# Shaping a minibinder for a PqqD family protein

The target is a PqqD family protein from Microbacterium esteraromaticum.

Target sequence: MSDTLHPHPLCGVFDDGAELYVARLPDGPILALDEVSALIWRSAAYGSRADVVARVVEATGEAPEAVRPYIDAFLDDLVSRGLLVVTPGV

Starting binder sequence: MKKLINSLKNLPKAMKIREKNLSIKSLSKLIAKVKKKIKELEAASPDEGDAESQQIKRNQEYMLEFLEEKLEELKRKERKKKNQ

In silico complex, binder last:
Amino acid sequence: MSDTLHPHPLCGVFDDGAELYVARLPDGPILALDEVSALIWRSAAYGSRADVVARVVEATGEAPEAVRPYIDAFLDDLVSRGLLVVTPGV
Amino acid sequence: MKKLINSLKNLPKAMKIREKNLSIKSLSKLIAKVKKKIKELEAASPDEGDAESQQIKRNQEYMLEFLEEKLEELKRKERKKKNQ
Repeated sequence: MSDTLHPHPLCGVFDDGAELYVARLPDGPILALDEVSALIWRSAAYGSRADVVARVVEATGEAPEAVRPYIDAFLDDLVSRGLLVVTPGV
Repeated sequence: MKKLINSLKNLPKAMKIREKNLSIKSLSKLIAKVKKKIKELEAASPDEGDAESQQIKRNQEYMLEFLEEKLEELKRKERKKKNQ
């Protein structure tokens, strides 16, 4: 099973390289992601949770099972904020 | 790929989301950056490409619209304070 994630259709996104800015239109706050949070967003946009875990493992050197709970919680938070949407793979 | 953190215990701190309250100056600078990015995307793919490419461009356009509205709101507030 490979559900994919993508920005919510009403989400503004701008990647400044150092920081990534997102805002849920019309009245959401401007939010900034950097470091691992920006990496997670970049990996999650049109990707799977497994893609995100693989990128974080590469960036941190930690074992996949060690980082997966943190990644899942963060992605769930982004979905709950209305910033990311999950598209079922099948 | 460059390591972002050295240990798992620092991972939660490196995974923060920060709300930004930008000044008129900072908003103006950010708007200029977003406009430049949109022009670069238009030059690289002026025709309708695949759906993903068009959505990425649309997300940048939404950010520009949002930031410009926010900037005008802040400018109105500053003018009202000056006129009191």

All structures and changes in binding described here are computed predictions, and none has been checked by measurement.

## Helical faces and the connecting loop

Problem: The starting design is the first incumbent, the design to beat. How does it respond to L8Y+Q60W, in binder helices 1 and 3?

Solution: The variant ranks about the same, so the incumbent stays. Binder Y8 keeps target E62 and A66 but loses Y70. W60 gives up a hydrogen bond to the target's V13 backbone and lies against F14 and D15. Gains and losses may offset each other.

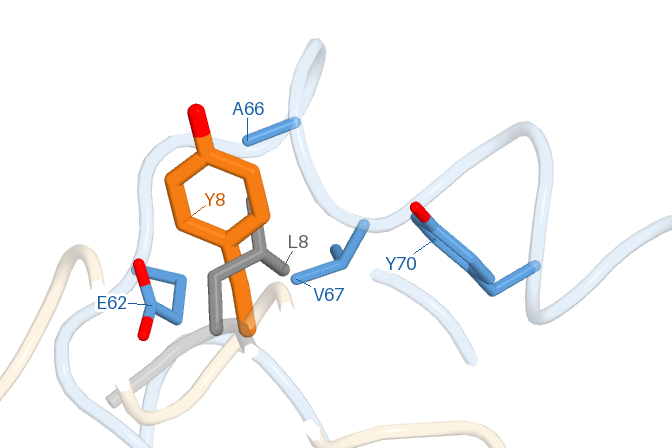
L8Y beside target E62, A66, V67 and Y70, with the old side chain gray, the new one orange and target residues blue. In every panel, a dashed line is a polar contact in that particular model; a bond that most other predictions lack is treated as absent in the text.

Problem: What does L30A do in helix 2?

Solution: The calculation disfavors it. Binder L30 rests against target F14 and Y21, whereas alanine reaches neither, and binder K37 also leaves F14. These aromatic rings probably need a sizeable nonpolar partner to cover them.

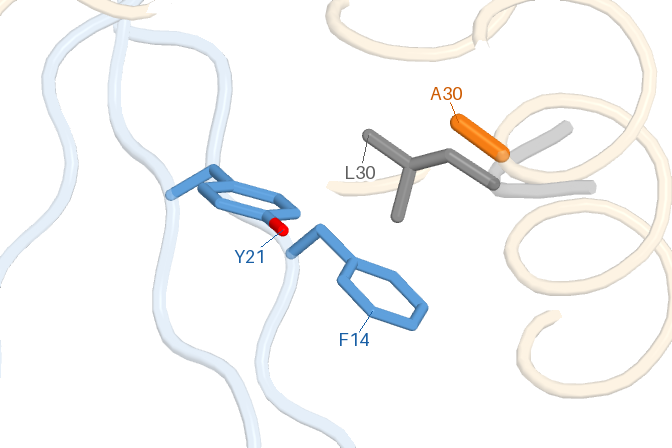
L30A with target F14 and Y21.

Problem: How does Q60S, a smaller polar residue in helix 3, compare?

Solution: It ranks level and is not kept. Serine only grazes target V13, so glutamine's hydrogen bond to that backbone appears dispensable.

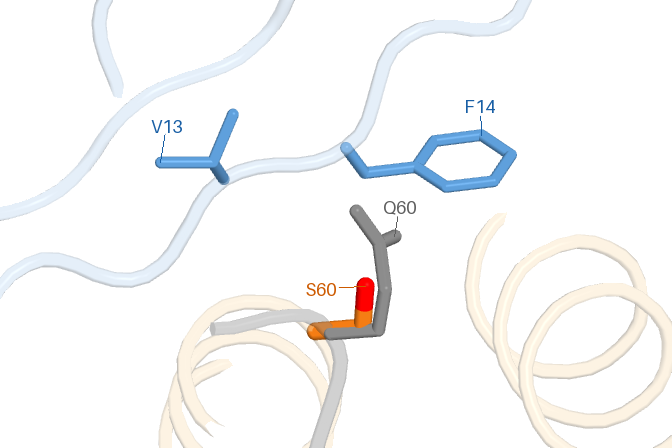
Q60S near target V13 and F14.

Problem: What follows from E19M+K33E, in the binder's loop and helix 2?

Solution: By the model, this variant is less likely to bind. Binder M19 touches target P29 and L31, as glutamate does. Binder E33 still meets target F14, but the salt bridge to target D16 is gone. Placing an acid near an acid is a plausible cause, although neither mutation is tested alone.

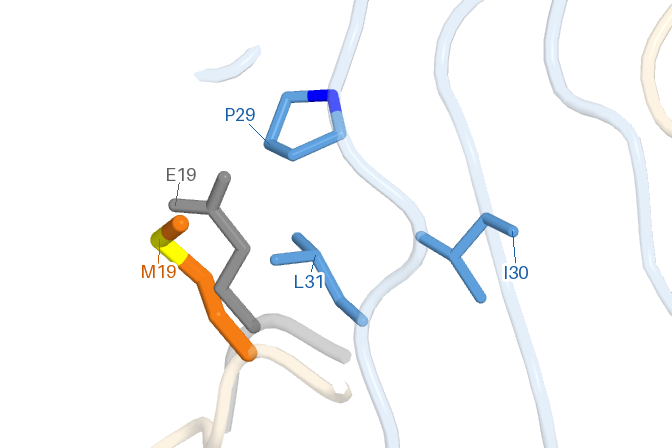
E19M alongside target P29, I30 and L31.

Problem: Where does L67S, in helix 3, rank?

Solution: About even with the incumbent, which stays. Serine nearly loses leucine's contact with target I30, but binder M63 now reaches that residue and may compensate.

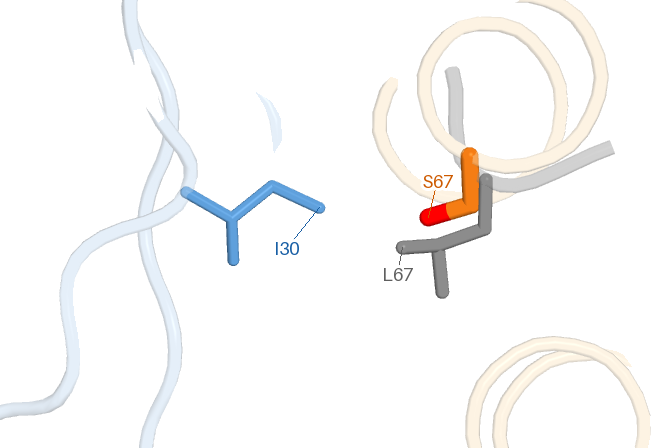
L67S next to target I30.

## The N-terminal end and the loop

Problem: Does K3G, early in helix 1, change the prediction?

Solution: Hardly, and it is not adopted. Binder K3 only brushes target A59 and T60, so little is lost when glycine makes no lasting contact.

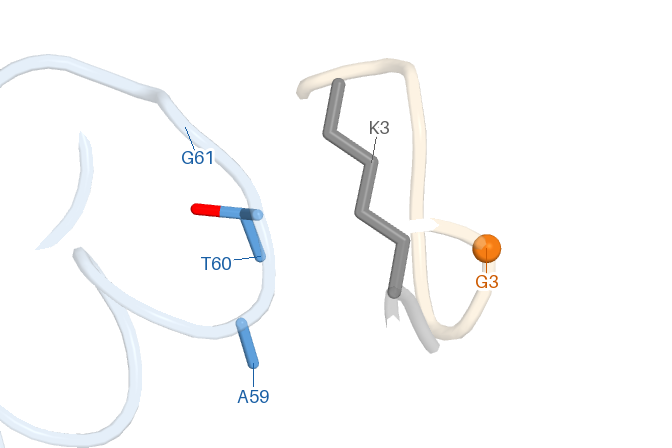
K3G near target A59, T60 and G61.

Problem: What about M1V, at the tip of the binder?

Solution: The calculation has no clear preference, and methionine stays. Its contact with target E58 fades with valine, suggesting that this contact contributes little.

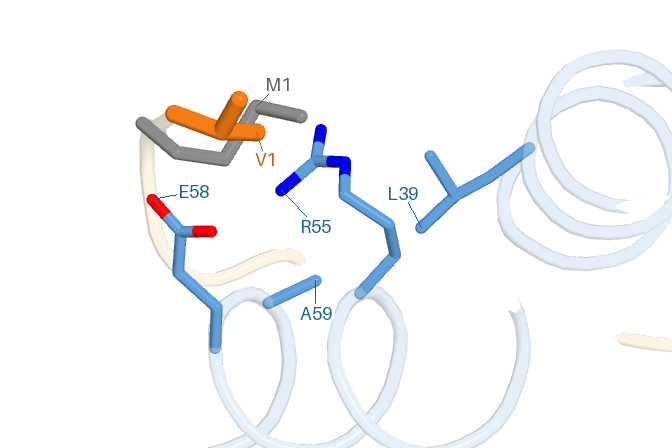
M1V with target L39, R55, E58 and A59.

Problem: How does the loop mutation K20N fare?

Solution: It ranks lower. Asparagine preserves the backbone hydrogen bond with target I30 and the contacts with Y21 and A32, but loses the salt bridge to target E19. That bridge also vanishes in L67S and L8Y+Q60W without penalty, so it is an incomplete explanation. Other losses, including the backbone pairing of binder N59 with target V13, may contribute.

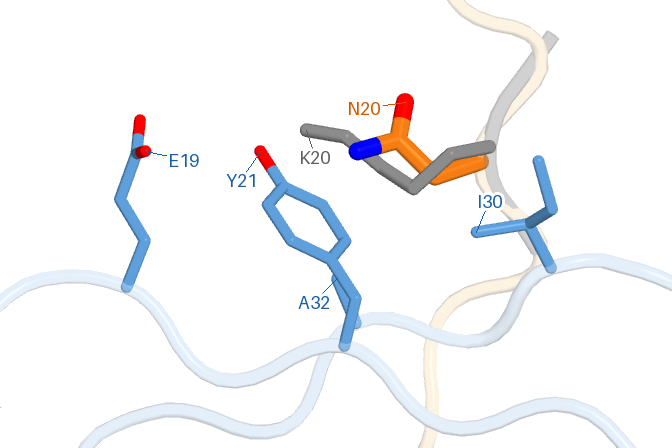
K20N among target E19, Y21, I30 and A32.

Problem: What happens when L4W puts a large ring on helix 1?

Solution: The ranking barely moves, and leucine is retained. Binder L4 touches target V36, L39 and A59, with a backbone hydrogen bond to A59. Tryptophan instead lies against A59 and T60, apparently exchanging one adequate arrangement for another.

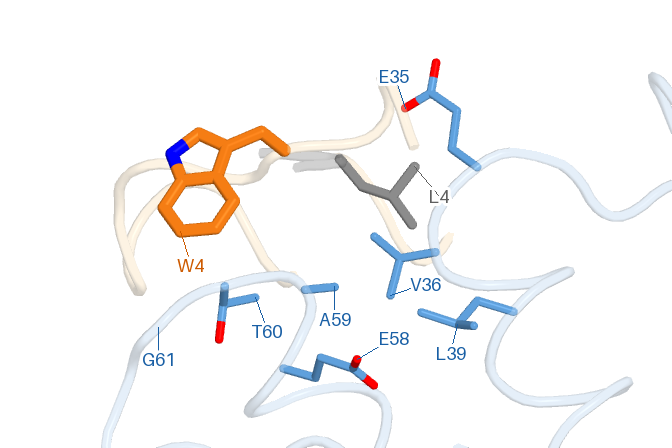
L4W with target V36, L39, A59, T60 and their neighbors.

Problem: How does helix 1 respond to the smaller residues of I5V+A14G?

Solution: The variant is about as likely to bind, by the model, and is set aside. Binder position 5 shifts from target T60 to V36. G14 loses alanine's packing against V36 but keeps the backbone hydrogen bonds with target V36 and S37, which need no side chain.

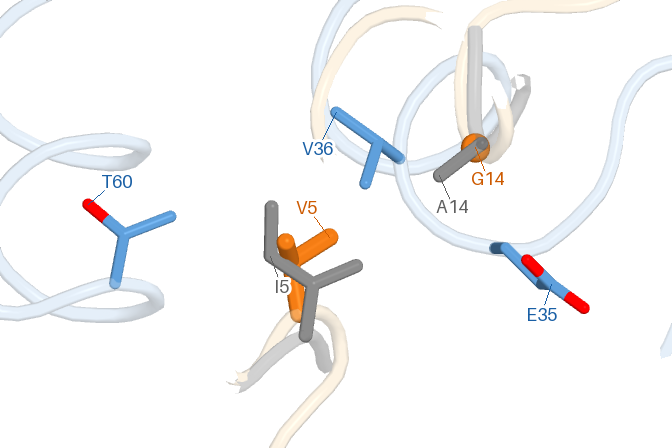
I5V+A14G near target E35, V36 and T60.

## Along the target's strands

Problem: What does Q60N, a shorter amide in helix 3, do?

Solution: It ranks higher and becomes the incumbent. Glutamine's side-chain hydrogen bond to target V13 gives way to one between the two backbones, and binder M63 gains target A23. Asparagine may let the helix settle better against the strands. Shortness alone is an unlikely reason, since serine brings no gain here.

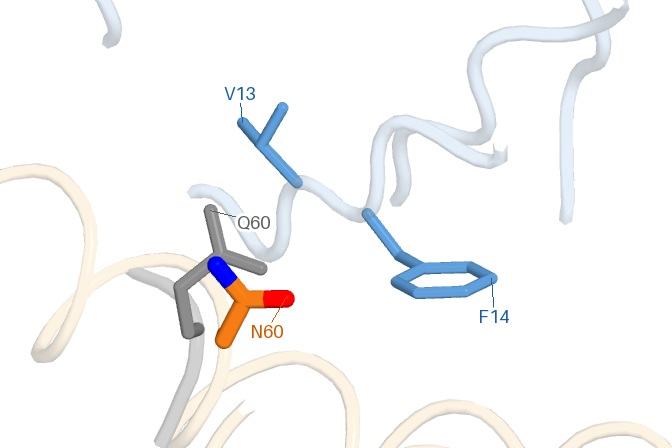
Q60N beside target V13 and F14.

Problem: With N60 in place, how does R18K in the loop compare?

Solution: It ties with the incumbent and is not kept. Both residues pair their backbone with target A32 and form a salt bridge with target D34, so either positive side chain seems to serve.

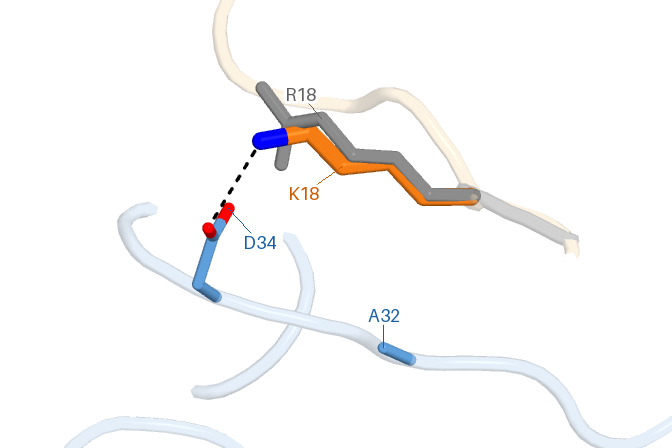
R18K with target A32 and D34.

Problem: What is the effect of M63L, an exchange of nonpolar residues in helix 3?

Solution: The model finds it less likely to bind. Binder M63 spans target G12, V13, F14, Y21, V22 and A23, while leucine reaches only G12 through F14. The backbone bond from binder N60 to V13 also disappears. Methionine's long, flexible chain probably reaches across the strands in a way that branched leucine cannot.

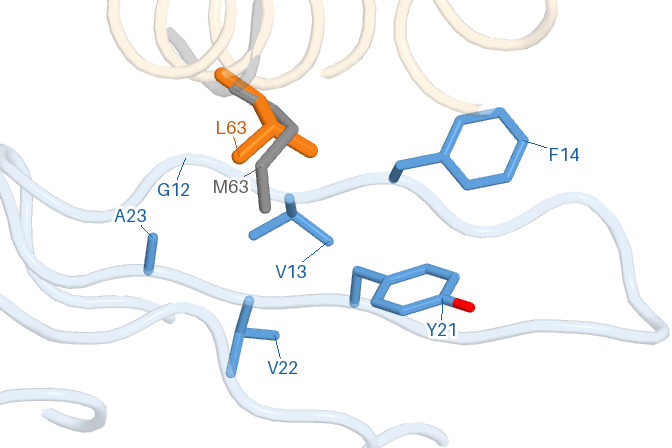
M63L against target G12, V13, F14, Y21, V22 and A23.

Problem: Does E65D, further along helix 3, matter?

Solution: The rank is essentially unchanged, and glutamate stays. Binder E65 only skims target L25, so the shorter aspartate has little contact to lose.

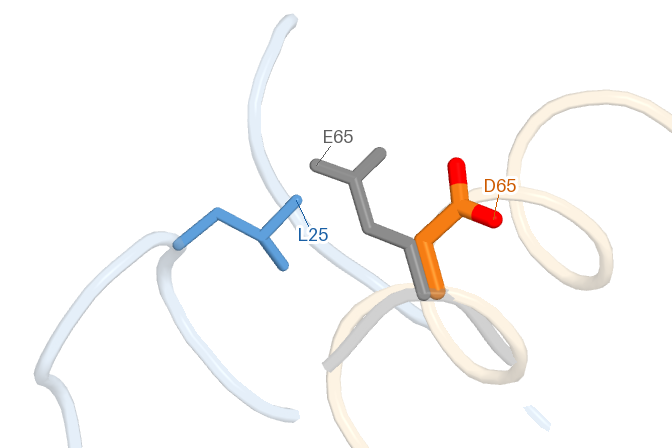
E65D near target L25.

Problem: How does N59Q+Y62N, also in helix 3, turn out?

Solution: The calculation favors it, and both mutations join the incumbent. Binder Q59 keeps the backbone pairing with target V13 but drops asparagine's hydrogen bond to C11. At binder position 62, a ring lying over target P9, L10, C11 and L25 gives way to an amide that hydrogen-bonds to the backbones of P9 and C11.

Exposed backbone may suit a small polar partner, though neither mutation can be credited alone. Binder N60 also loses its bond with V13, so that bond is apparently not essential.

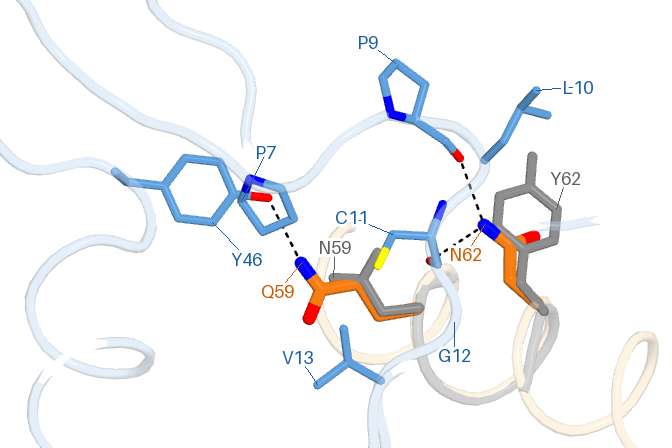
N59Q+Y62N with target P9, L10, C11, V13 and nearby residues.

## The rim and the nonpolar patches

Problem: What does M1S do at the binder's N-terminus?

Solution: This variant is more likely to bind, by the model, and is carried forward. Neither the incumbent's methionine nor the new serine holds a stable contact with the target, so the contacts do not explain the gain.

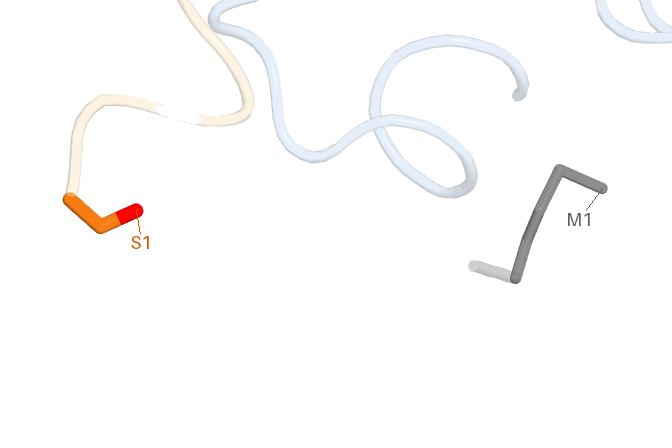
M1S with the old binder laid onto the new pose and no target residue close enough to draw.

Problem: How does F66I, which removes a ring from helix 3, rank?

Solution: About the same, so phenylalanine remains. Isoleucine keeps target A23 and L25 and adds R24, but loses P26, G28 and I30. Binder K70 picks up target G28 and I30, which may make up the difference.

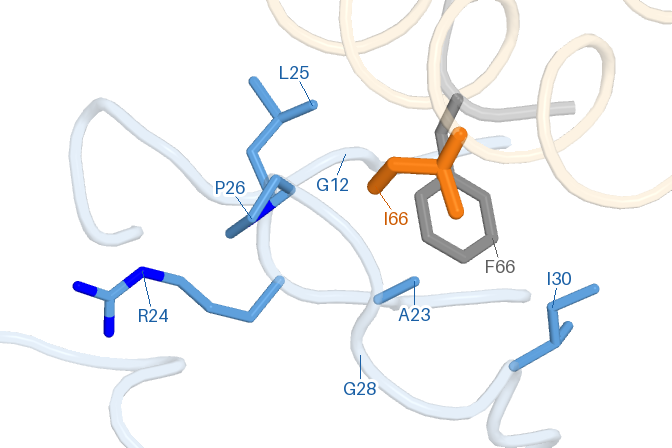
F66I among target A23, R24, L25, P26, G28 and I30.

Problem: What comes of K16G, where the loop leaves helix 1?

Solution: It is disfavored by the calculation. Glycine keeps the backbone hydrogen bond to target S37 and even adds one with D34. However, binder L8 loses target E62 and A66, and binder M15 loses target V36. Glycine's flexibility may loosen the seating of helix 1.

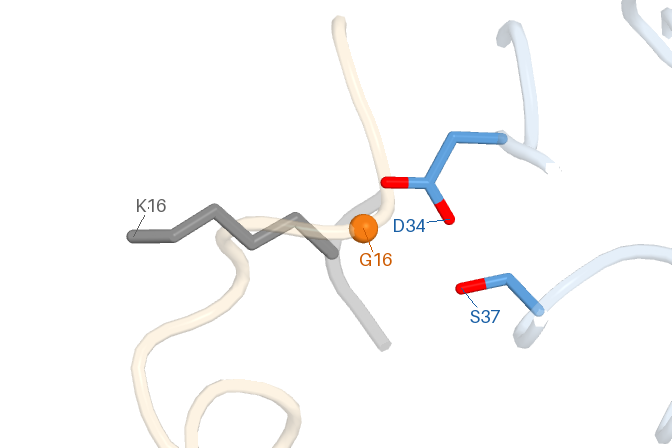
K16G beside target D34 and S37.

Problem: What does L11I, which moves a side-chain branch in helix 1, change?

Solution: It ranks alongside the incumbent and does not replace it. Isoleucine keeps target V67 and Y70 and trades V36 for E62, which binder L8 releases. This patch seems to accept either shape.

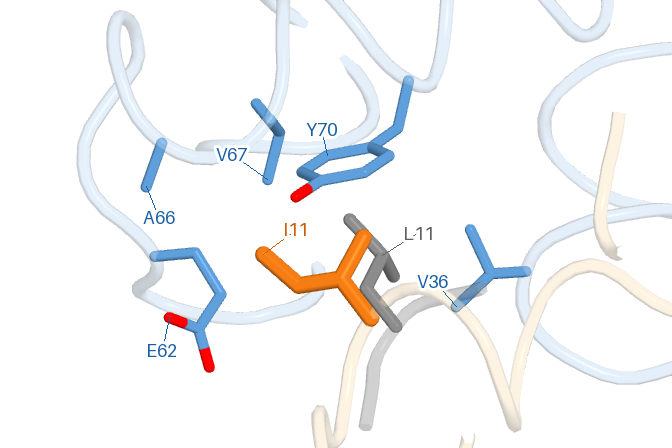
L11I with target V36, E62, A66, V67 and Y70.

## The whole interface

The best design carries M1S+N59Q+Q60N+Y62N. It ranks far higher than the start, and its interface is predicted with confidence.

Final sequence: SKKLINSLKNLPKAMKIREKNLSIKSLSKLIAKVKKKIKELEAASPDEGDAESQQIKRQNENMLEFLEEKLEELKRKERKKKNQ

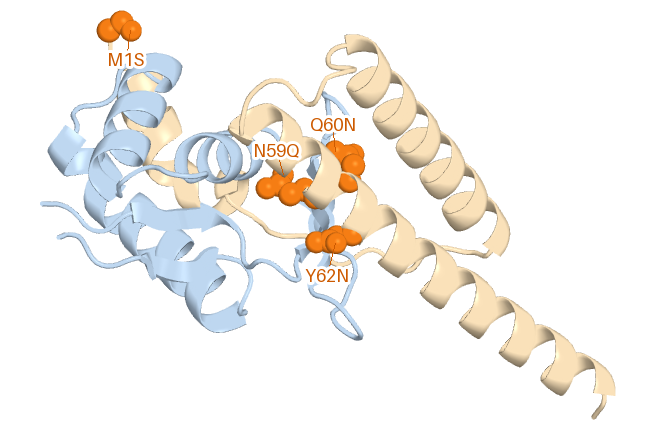
The final complex, with the target pale blue, the binder pale orange and the side chains of M1S+N59Q+Q60N+Y62N as orange spheres.

Against the target's strands, the predictions favor nonpolar side chains with enough reach: binder L30 over target F14 and Y21, and binder M63 stretching from target G12 and V13 to Y21, V22 and A23. Nearby they favor amides, with asparagine at binder position 60 and the pair Q59 and N62 along the backbone of target P9, C11 and V13. Serine is preferred at binder position 1, for no evident structural reason.

In the binder's loop, the favored design pairs its backbone with target I30 and A32, keeps K16 and K20, and offers target D34 a positive residue at position 18. Binder K33 likewise meets target D16. Binder L11, M15 and I17 cover the target's helical surface around V36, Y70 and F74, although M15 and I17 are never varied and their importance is inferred from contacts alone.

The calculation tolerates the mutations tried at binder positions 3, 4, 11 and 65 to 67. It argues against alanine at 30, leucine at 63, glycine at 16, asparagine at 20 and the combination E19M+K33E.